Interviewer: The target is an ABM domain-containing protein from Cryptococcaceae.

Target sequence: MGFITLITLWAKEGQRENLIRSINEIKKEVEEKEPGTKKYHLGASQDDPNELWVWEEYESDEALAIHAKNEAVQVWKTKWDEQLARPMRKQVLSIV

Starting minibinder: SLGLSVEELAEKFAEEFAAQQGIPPPNDEVLEVAREVFEGLDVEDEESIKRAYDELIERLKELPEDSANRQFLLALIGTTPDDFVRIIRKIAQ

Predicted complex (target, then binder):
Amino acid sequence: MGFITLITLWAKEGQRENLIRSINEIKKEVEEKEPGTKKYHLGASQDDPNELWVWEEYESDEALAIHAKNEAVQVWKTKWDEQLARPMRKQVLSIV
Amino acid sequence: SLGLSVEELAEKFAEEFAAQQGIPPPNDEVLEVAREVFEGLDVEDEESIKRAYDELIERLKELPEDSANRQFLLALIGTTPDDFVRIIRKIAQ
Repeated sequence: MGFITLITLWAKEGQRENLIRSINEIKKEVEEKEPGTKKYHLGASQDDPNELWVWEEYESDEALAIHAKNEAVQVWKTKWDEQLARPMRKQVLSIV
Repeated sequence: SLGLSVEELAEKFAEEFAAQQGIPPPNDEVLEVAREVFEGLDVEDEESIKRAYDELIERLKELPEDSANRQFLLALIGTTPDDFVRIIRKIAQ
């Protein structure tokens, strides 16, 4: 069953561009290797330059499991403490 | 060294994991599943921890499908077994 995860990220001072780069590396691997990840969009808040949003659309729970094993995802997990000012926020949305 | 019971470890894992993942705190149903799954857990045995990961996912799939249960399940699916091992051992220290 398909679903969306909507993620809010807050960059530490001076880390915004590193965070964007990390997410874009993930997005590139998604486009090359993950046909089950149907959408992967990064946006920046127009009100707070350090607030980023990621729209991720998966065709199934298995597609999410495959995404979790993506090499760029694994690399980015090692950088969370360096890049994030606070824990991310995740929301799960149904596709209507 | 903390000396946590497996029940305390399960509760601490569920609460800290939810916070790290940016999802709501675990509800009573998720906590009870975690306590039951961790009941034989051997934190010194990596394969025991990986079996607990798999069992936790299977048990969470059986819960009534609501937003909190679903969010916790998907966060766990989005975490690899190797990451789960590291998280459990860090909390158990």

Designer: All structures and binding outcomes here are computed, with no experiments behind them.

Interviewer: The first mutant combines Gln21Leu and Leu74Asp. In the starting template, binder Gln21 hydrogen-bonds to target Lys90, and Leu74 rests against target Phe3, Leu64 and Val92. Better, worse or a tie?

Designer: Far worse, by prediction, with no reliable bound pose. Leucine cannot make that side-chain hydrogen bond, and aspartate brings charge to a hydrophobic patch. Either could be responsible.

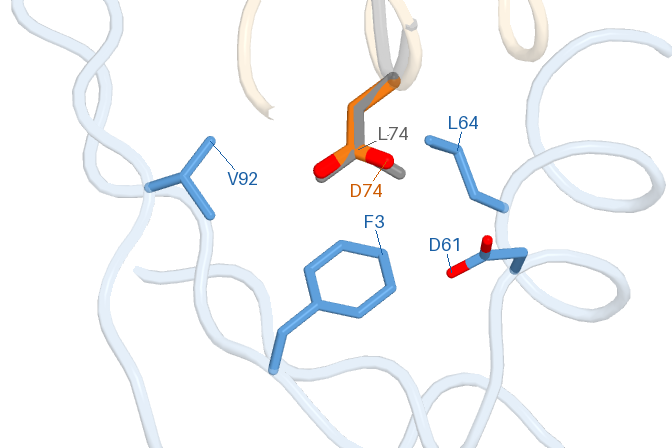
Leu74Asp overlaid on the template's pose near Phe3, Asp61, Leu64 and Val92, with the old side chain gray, the new orange and target residues blue. The close-ups each come from a single predicted structure, whose polar contacts are dashed; only those that persist from model to model count as bonds in the text.

Interviewer: Gln20Phe replaces a contact with target Trp80, and Leu74Tyr changes the leucine on that patch. Would dropping this mutant mean missing a better binder?

Designer: No, predicted binding falls sharply. Phe20 only grazes target Pro87. Tyr74 keeps the patch, but binder Arg70 trades its salt bridge with target Asp61 for a hydrogen bond to Ser94, and binder Gly78 loses its backbone hydrogen bond to target Lys77. The larger ring may displace their helix.

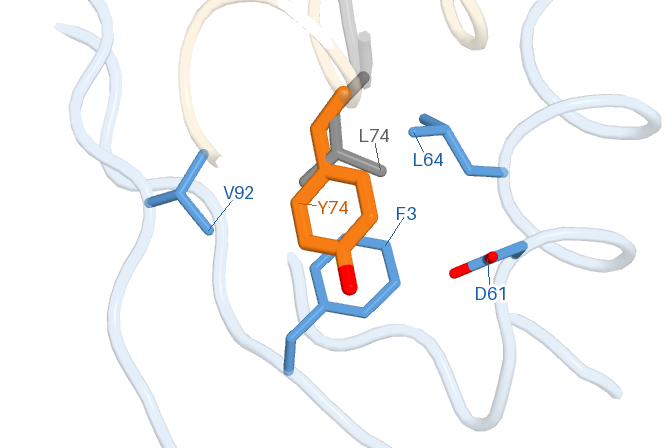
Leu74Tyr with target Phe3, Asp61, Leu64 and Val92.

Interviewer: Binder Ile23, in a loop, brushes target Lys90, while Ile77, in helix 4, lies against target Asp61, Leu64 and Ala65. Will Ile23Glu with Ile77Tyr engage more strongly?

Designer: No, much less strongly in the model, which finds no convincing pose. Tyrosine may crowd the target helix, or the loop may tolerate charge poorly.

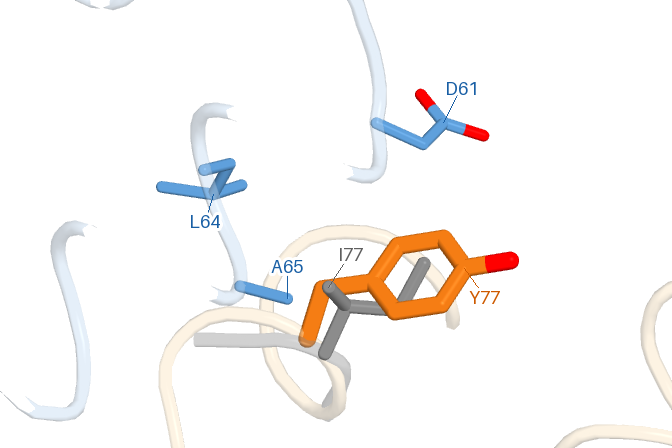
Ile77Tyr with target Asp61, Leu64 and Ala65.

Interviewer: Leu74Trp alters the patch contact, and Thr79Gln a loop residue skimming target Ala68 and Lys77. Does the binder attach better?

Designer: No, it is predicted to attach far less well. Trp74 keeps the patch and hydrogen-bonds to target Asp61, and Gln79 bonds to target Lys77. Yet the original Arg70 and Gly78 bonds vanish, as with tyrosine, again suggesting too much bulk at 74.

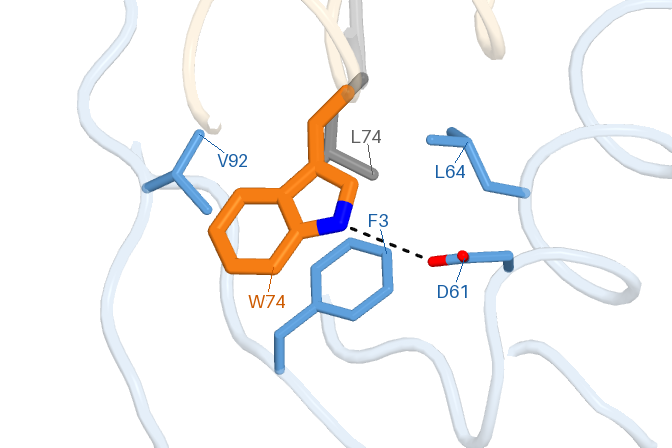
Leu74Trp with target Phe3, Asp61, Leu64 and Val92.

Interviewer: Ala14Leu and Ser67Thr change residues in helices 1 and 4 with no steady target contact. Would I regret ordering them?

Designer: Probably, since predicted binding is worse. Neither new residue settles against the target, so contacts don't explain it.

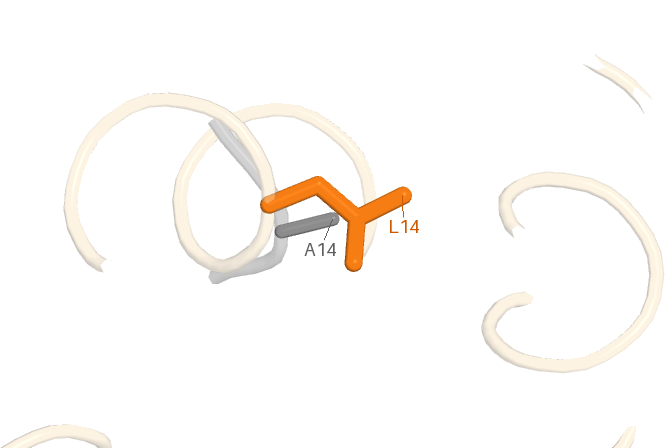
Ala14Leu, with no target residue near enough to draw.

Interviewer: Ile23Glu changes the residue beside target Lys90, and Leu74Gly the one on the hydrophobic patch. Would this mutant lose grip?

Designer: Yes, its modelled grip loosens drastically, leaving no dependable pose. Glycine strips away the packing side chain and tends to destabilize helices, though Glu23 may also contribute.

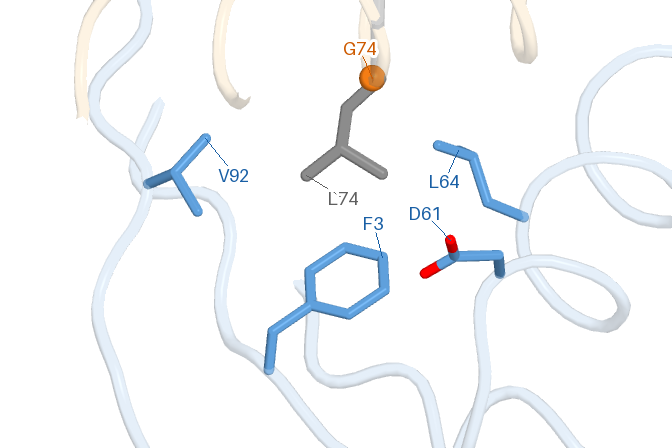
Leu74Gly overlaid on the template's pose near target Phe3, Asp61, Leu64 and Val92.

Interviewer: Binder Gly78 bonds to target Lys77 through its backbone, and Asp83, in helix 5, forms a salt bridge with that lysine. How would you label Gly78Met with Asp83Glu?

Designer: Far worse, as computed. Both links survive, and Met78 reaches target Leu64, His67 and Ala68. But binder Ile77 leaves target Asp61, and binder Thr80 leaves target Ala68. The longer side chains may wedge the surfaces apart.

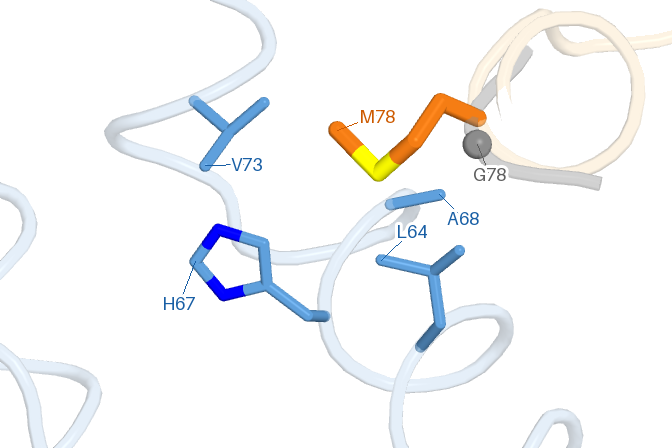
Gly78Met with target Leu64, His67, Ala68 and Val73.

Interviewer: Glu65Pro changes a loop residue without steady contacts, and Leu74Val the leucine on target Phe3, Leu64 and Val92. Would skipping this pair cost me a better binder?

Designer: Yes, predicted binding improves, and this becomes the template. Val74 keeps those partners, binder Gly22 gains a backbone hydrogen bond with target Met88, and Ile23 now packs against target Lys90. Smaller valine may allow closer seating, while Pro65, still off the interface, may stiffen its loop. Their effects can't be separated.

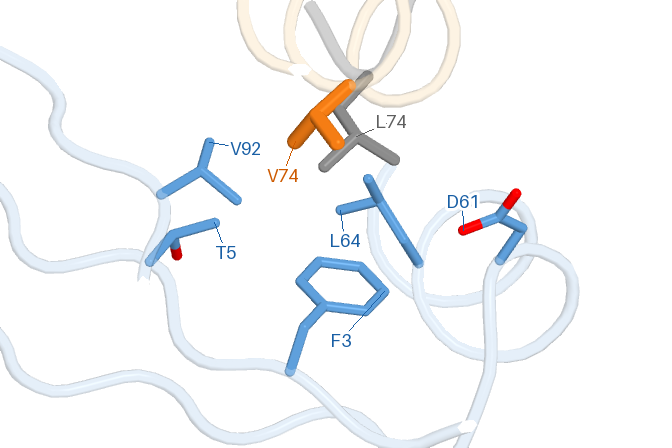
Leu74Val with target Phe3, Thr5, Asp61, Leu64 and Val92.

Interviewer: Binder Gln20 lies on target Trp80, and Thr79 skims target Ala68 and Lys77. Will Gln20Phe with Thr79Phe strengthen engagement?

Designer: Yes, the prediction is stronger, so both join the template. Both rings meet target Trp80, and Phe79 also lies along target Lys77. Binder Asp83 gains a hydrogen bond to target Gln74, although Val74 loses target Leu64. An aromatic cluster plausibly helps. Phe20 missed Trp80 when paired with Tyr74, so its fit seems to depend on context.

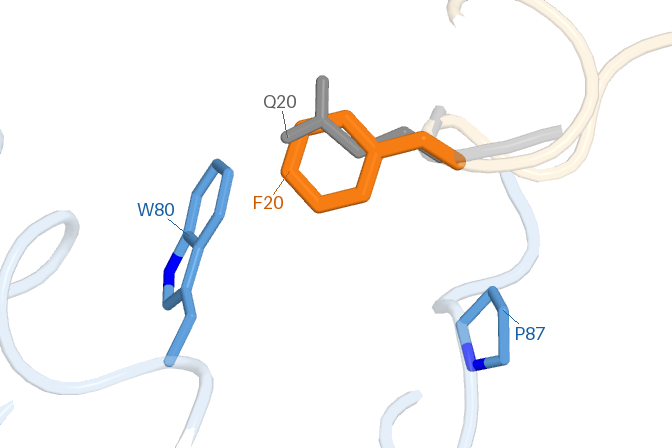
Gln20Phe with target Trp80 and Pro87.

Interviewer: Binder Ile23 now contacts target Lys90, and Asp83 holds target Gln74 and Lys77. Is attachment better after Ile23Trp and Asp83Gln?

Designer: No, it is predicted to be much poorer, without a trustworthy pose. Glutamine gives up the charge that pairs with lysine, and tryptophan may overfill the loop's space.

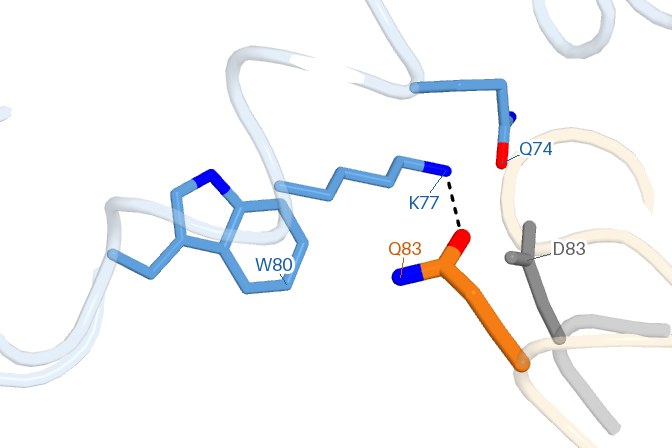
Asp83Gln with target Gln74, Lys77 and Trp80.

Interviewer: Val74Glu changes the contact with target Phe3 and Val92, and Asp83Ser the one with target Gln74 and Lys77. Is that an order I'd regret?

Designer: Probably. Computed binding is far worse, and no clear pose emerges. The pair puts charge on the hydrophobic patch and removes it beside the lysine, both likely costly.

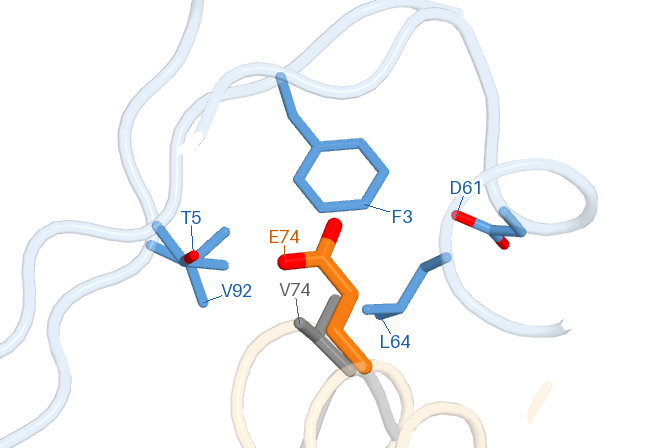
Val74Glu overlaid on the template's pose near target Phe3, Thr5, Asp61, Leu64 and Val92.

Interviewer: In helix 4, binder Leu73 just reaches target Asp61, and Ala75 just reaches target Lys90. Would Leu73Lys with Ala75Ser loosen the grip?

Designer: Yes, greatly, in the prediction. Lys73 forms a salt bridge with Asp61 and Ser75 remains marginal, while binder Asp83 loses target Gln74. Those shifts hardly explain the drop; the polar replacements might disturb the binder's own packing.

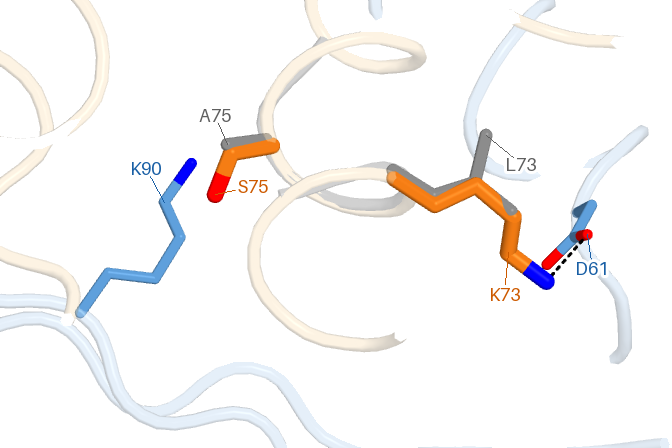
Leu73Lys and Ala75Ser with target Asp61 and Lys90.

Interviewer: Asp83Ala replaces the partner of target Gln74 and Lys77, and Arg86Lys a residue grazing that glutamine. Better, worse or level?

Designer: Far worse, as modelled. Neither new residue holds the target. Binder Val74 regains target Leu64, but Phe79 loses target Lys77 and Thr80 loses target Lys69. Aspartate probably helps anchor this edge.

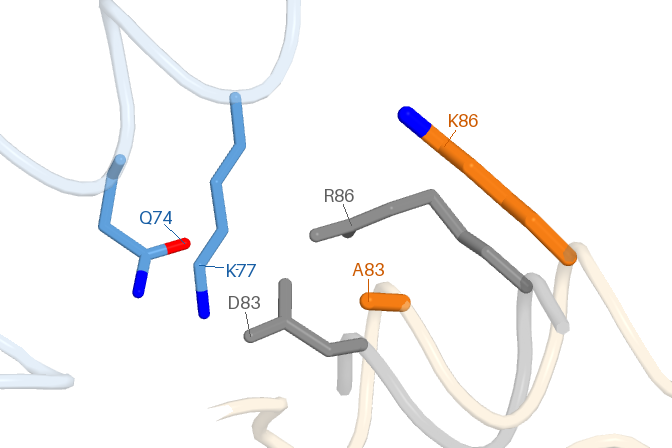
Asp83Ala and Arg86Lys with target Gln74 and Lys77.

Interviewer: Binder Ile77 covers target Asp61, Leu64 and Ala65, and Phe79 covers target Lys77 and Trp80. Would I miss an improvement by dropping Ile77His with Phe79Tyr?

Designer: No, expected binding declines steeply. His77 loses Ala65 and Tyr79 loses Lys77, although binder Gln21 gains a backbone hydrogen bond with target Lys90. Both replacements are more polar and may fit these surfaces less well.

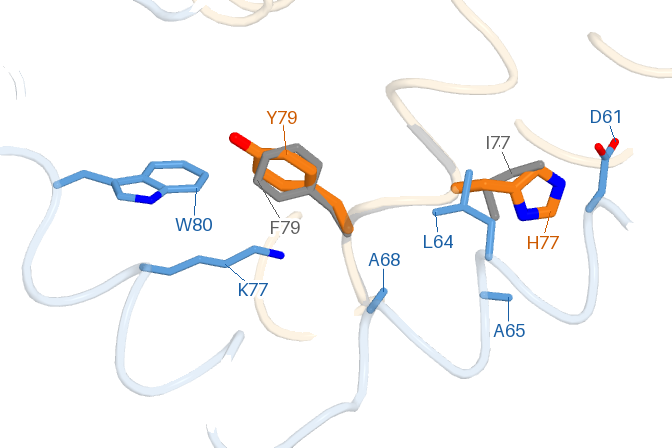
Ile77His and Phe79Tyr with target Asp61, Leu64, Ala65, Ala68, Lys77 and Trp80.

Interviewer: Phe20Ala changes a partner of target Trp80, and Arg86Tyr the residue grazing target Gln74. Will the binder engage more strongly?

Designer: No, less strongly, by prediction. Ala20 only brushes target Pro87 and Met88, and Tyr86 makes no lasting contact. Losing the ring against Trp80 is a likely cause, though it isn't isolated.

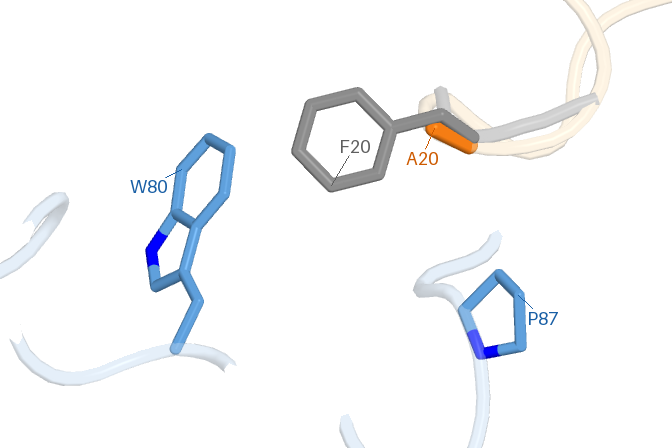
Phe20Ala with target Trp80 and Pro87.

Interviewer: Asn69Asp changes a helix 4 residue with no steady contact, and Val74Leu the valine on target Phe3 and Val92. Does attachment improve?

Designer: No, predicted attachment is far weaker. Leu74 adds target Leu64, but binder Ile23 loses target Lys90, Ile77 loses target Asp61, and Asp83 loses target Gln74. That fits valine allowing closer seating, although Asp69, still without contacts, could contribute.

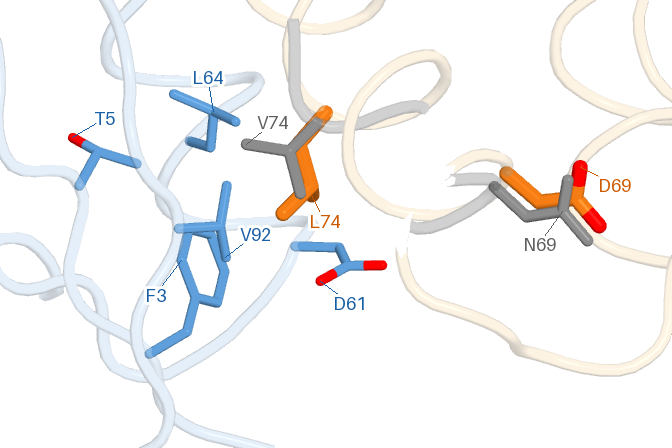
Val74Leu and Asn69Asp with target Phe3, Thr5, Asp61, Leu64 and Val92.

Interviewer: Which design comes out best overall?

Designer: The template carrying Gln20Phe, Glu65Pro, Leu74Val and Thr79Phe. It is predicted to bind far better than the start, with a confidently modelled interface.

Final sequence: SLGLSVEELAEKFAEEFAAFQGIPPPNDEVLEVAREVFEGLDVEDEESIKRAYDELIERLKELPPDSANRQFLVALIGFTPDDFVRIIRKIAQ

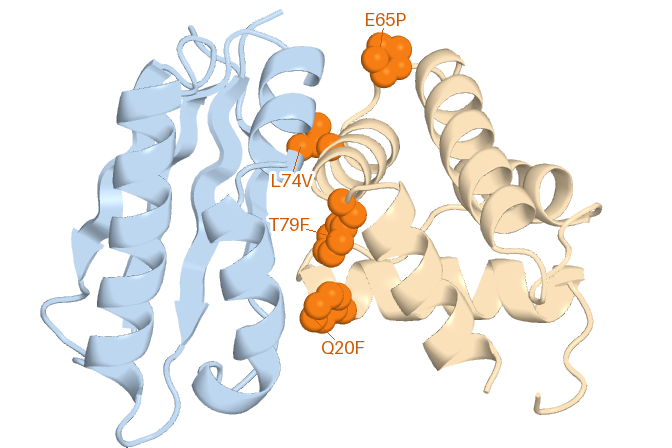
The final complex, with the target pale blue, the binder pale orange and the changed side chains as orange spheres.

Interviewer: What does this target want from a binder?

Designer: The predictions favor compact hydrophobic side chains on helix 4: valine at 74 against target Phe3 and Val92, and isoleucine at 77 against target Asp61, Leu64 and Ala65. They favor phenylalanines at 20 and 79 around target Trp80, and aspartate at 83 for target Gln74 and Lys77, with glycine at 78 bonding to that lysine through its backbone.

Binder Gln21, Gly22 and Ile23 hold the target's Met88 and Lys90 stretch through hydrogen bonds and packing. Binder Arg70 pairs with target Asp61, Gln71 rests on target Val92, and Thr80 on target Ala68 and Lys69.

The predictions argue against acids, glycine or large rings at 74, rings at 77, bulk at 78, glutamate or tryptophan at 23, and replacing Asp83. Since the mutations come in pairs, these preferences remain inferences. In these models, a new contact often fails to pay off when established ones are lost.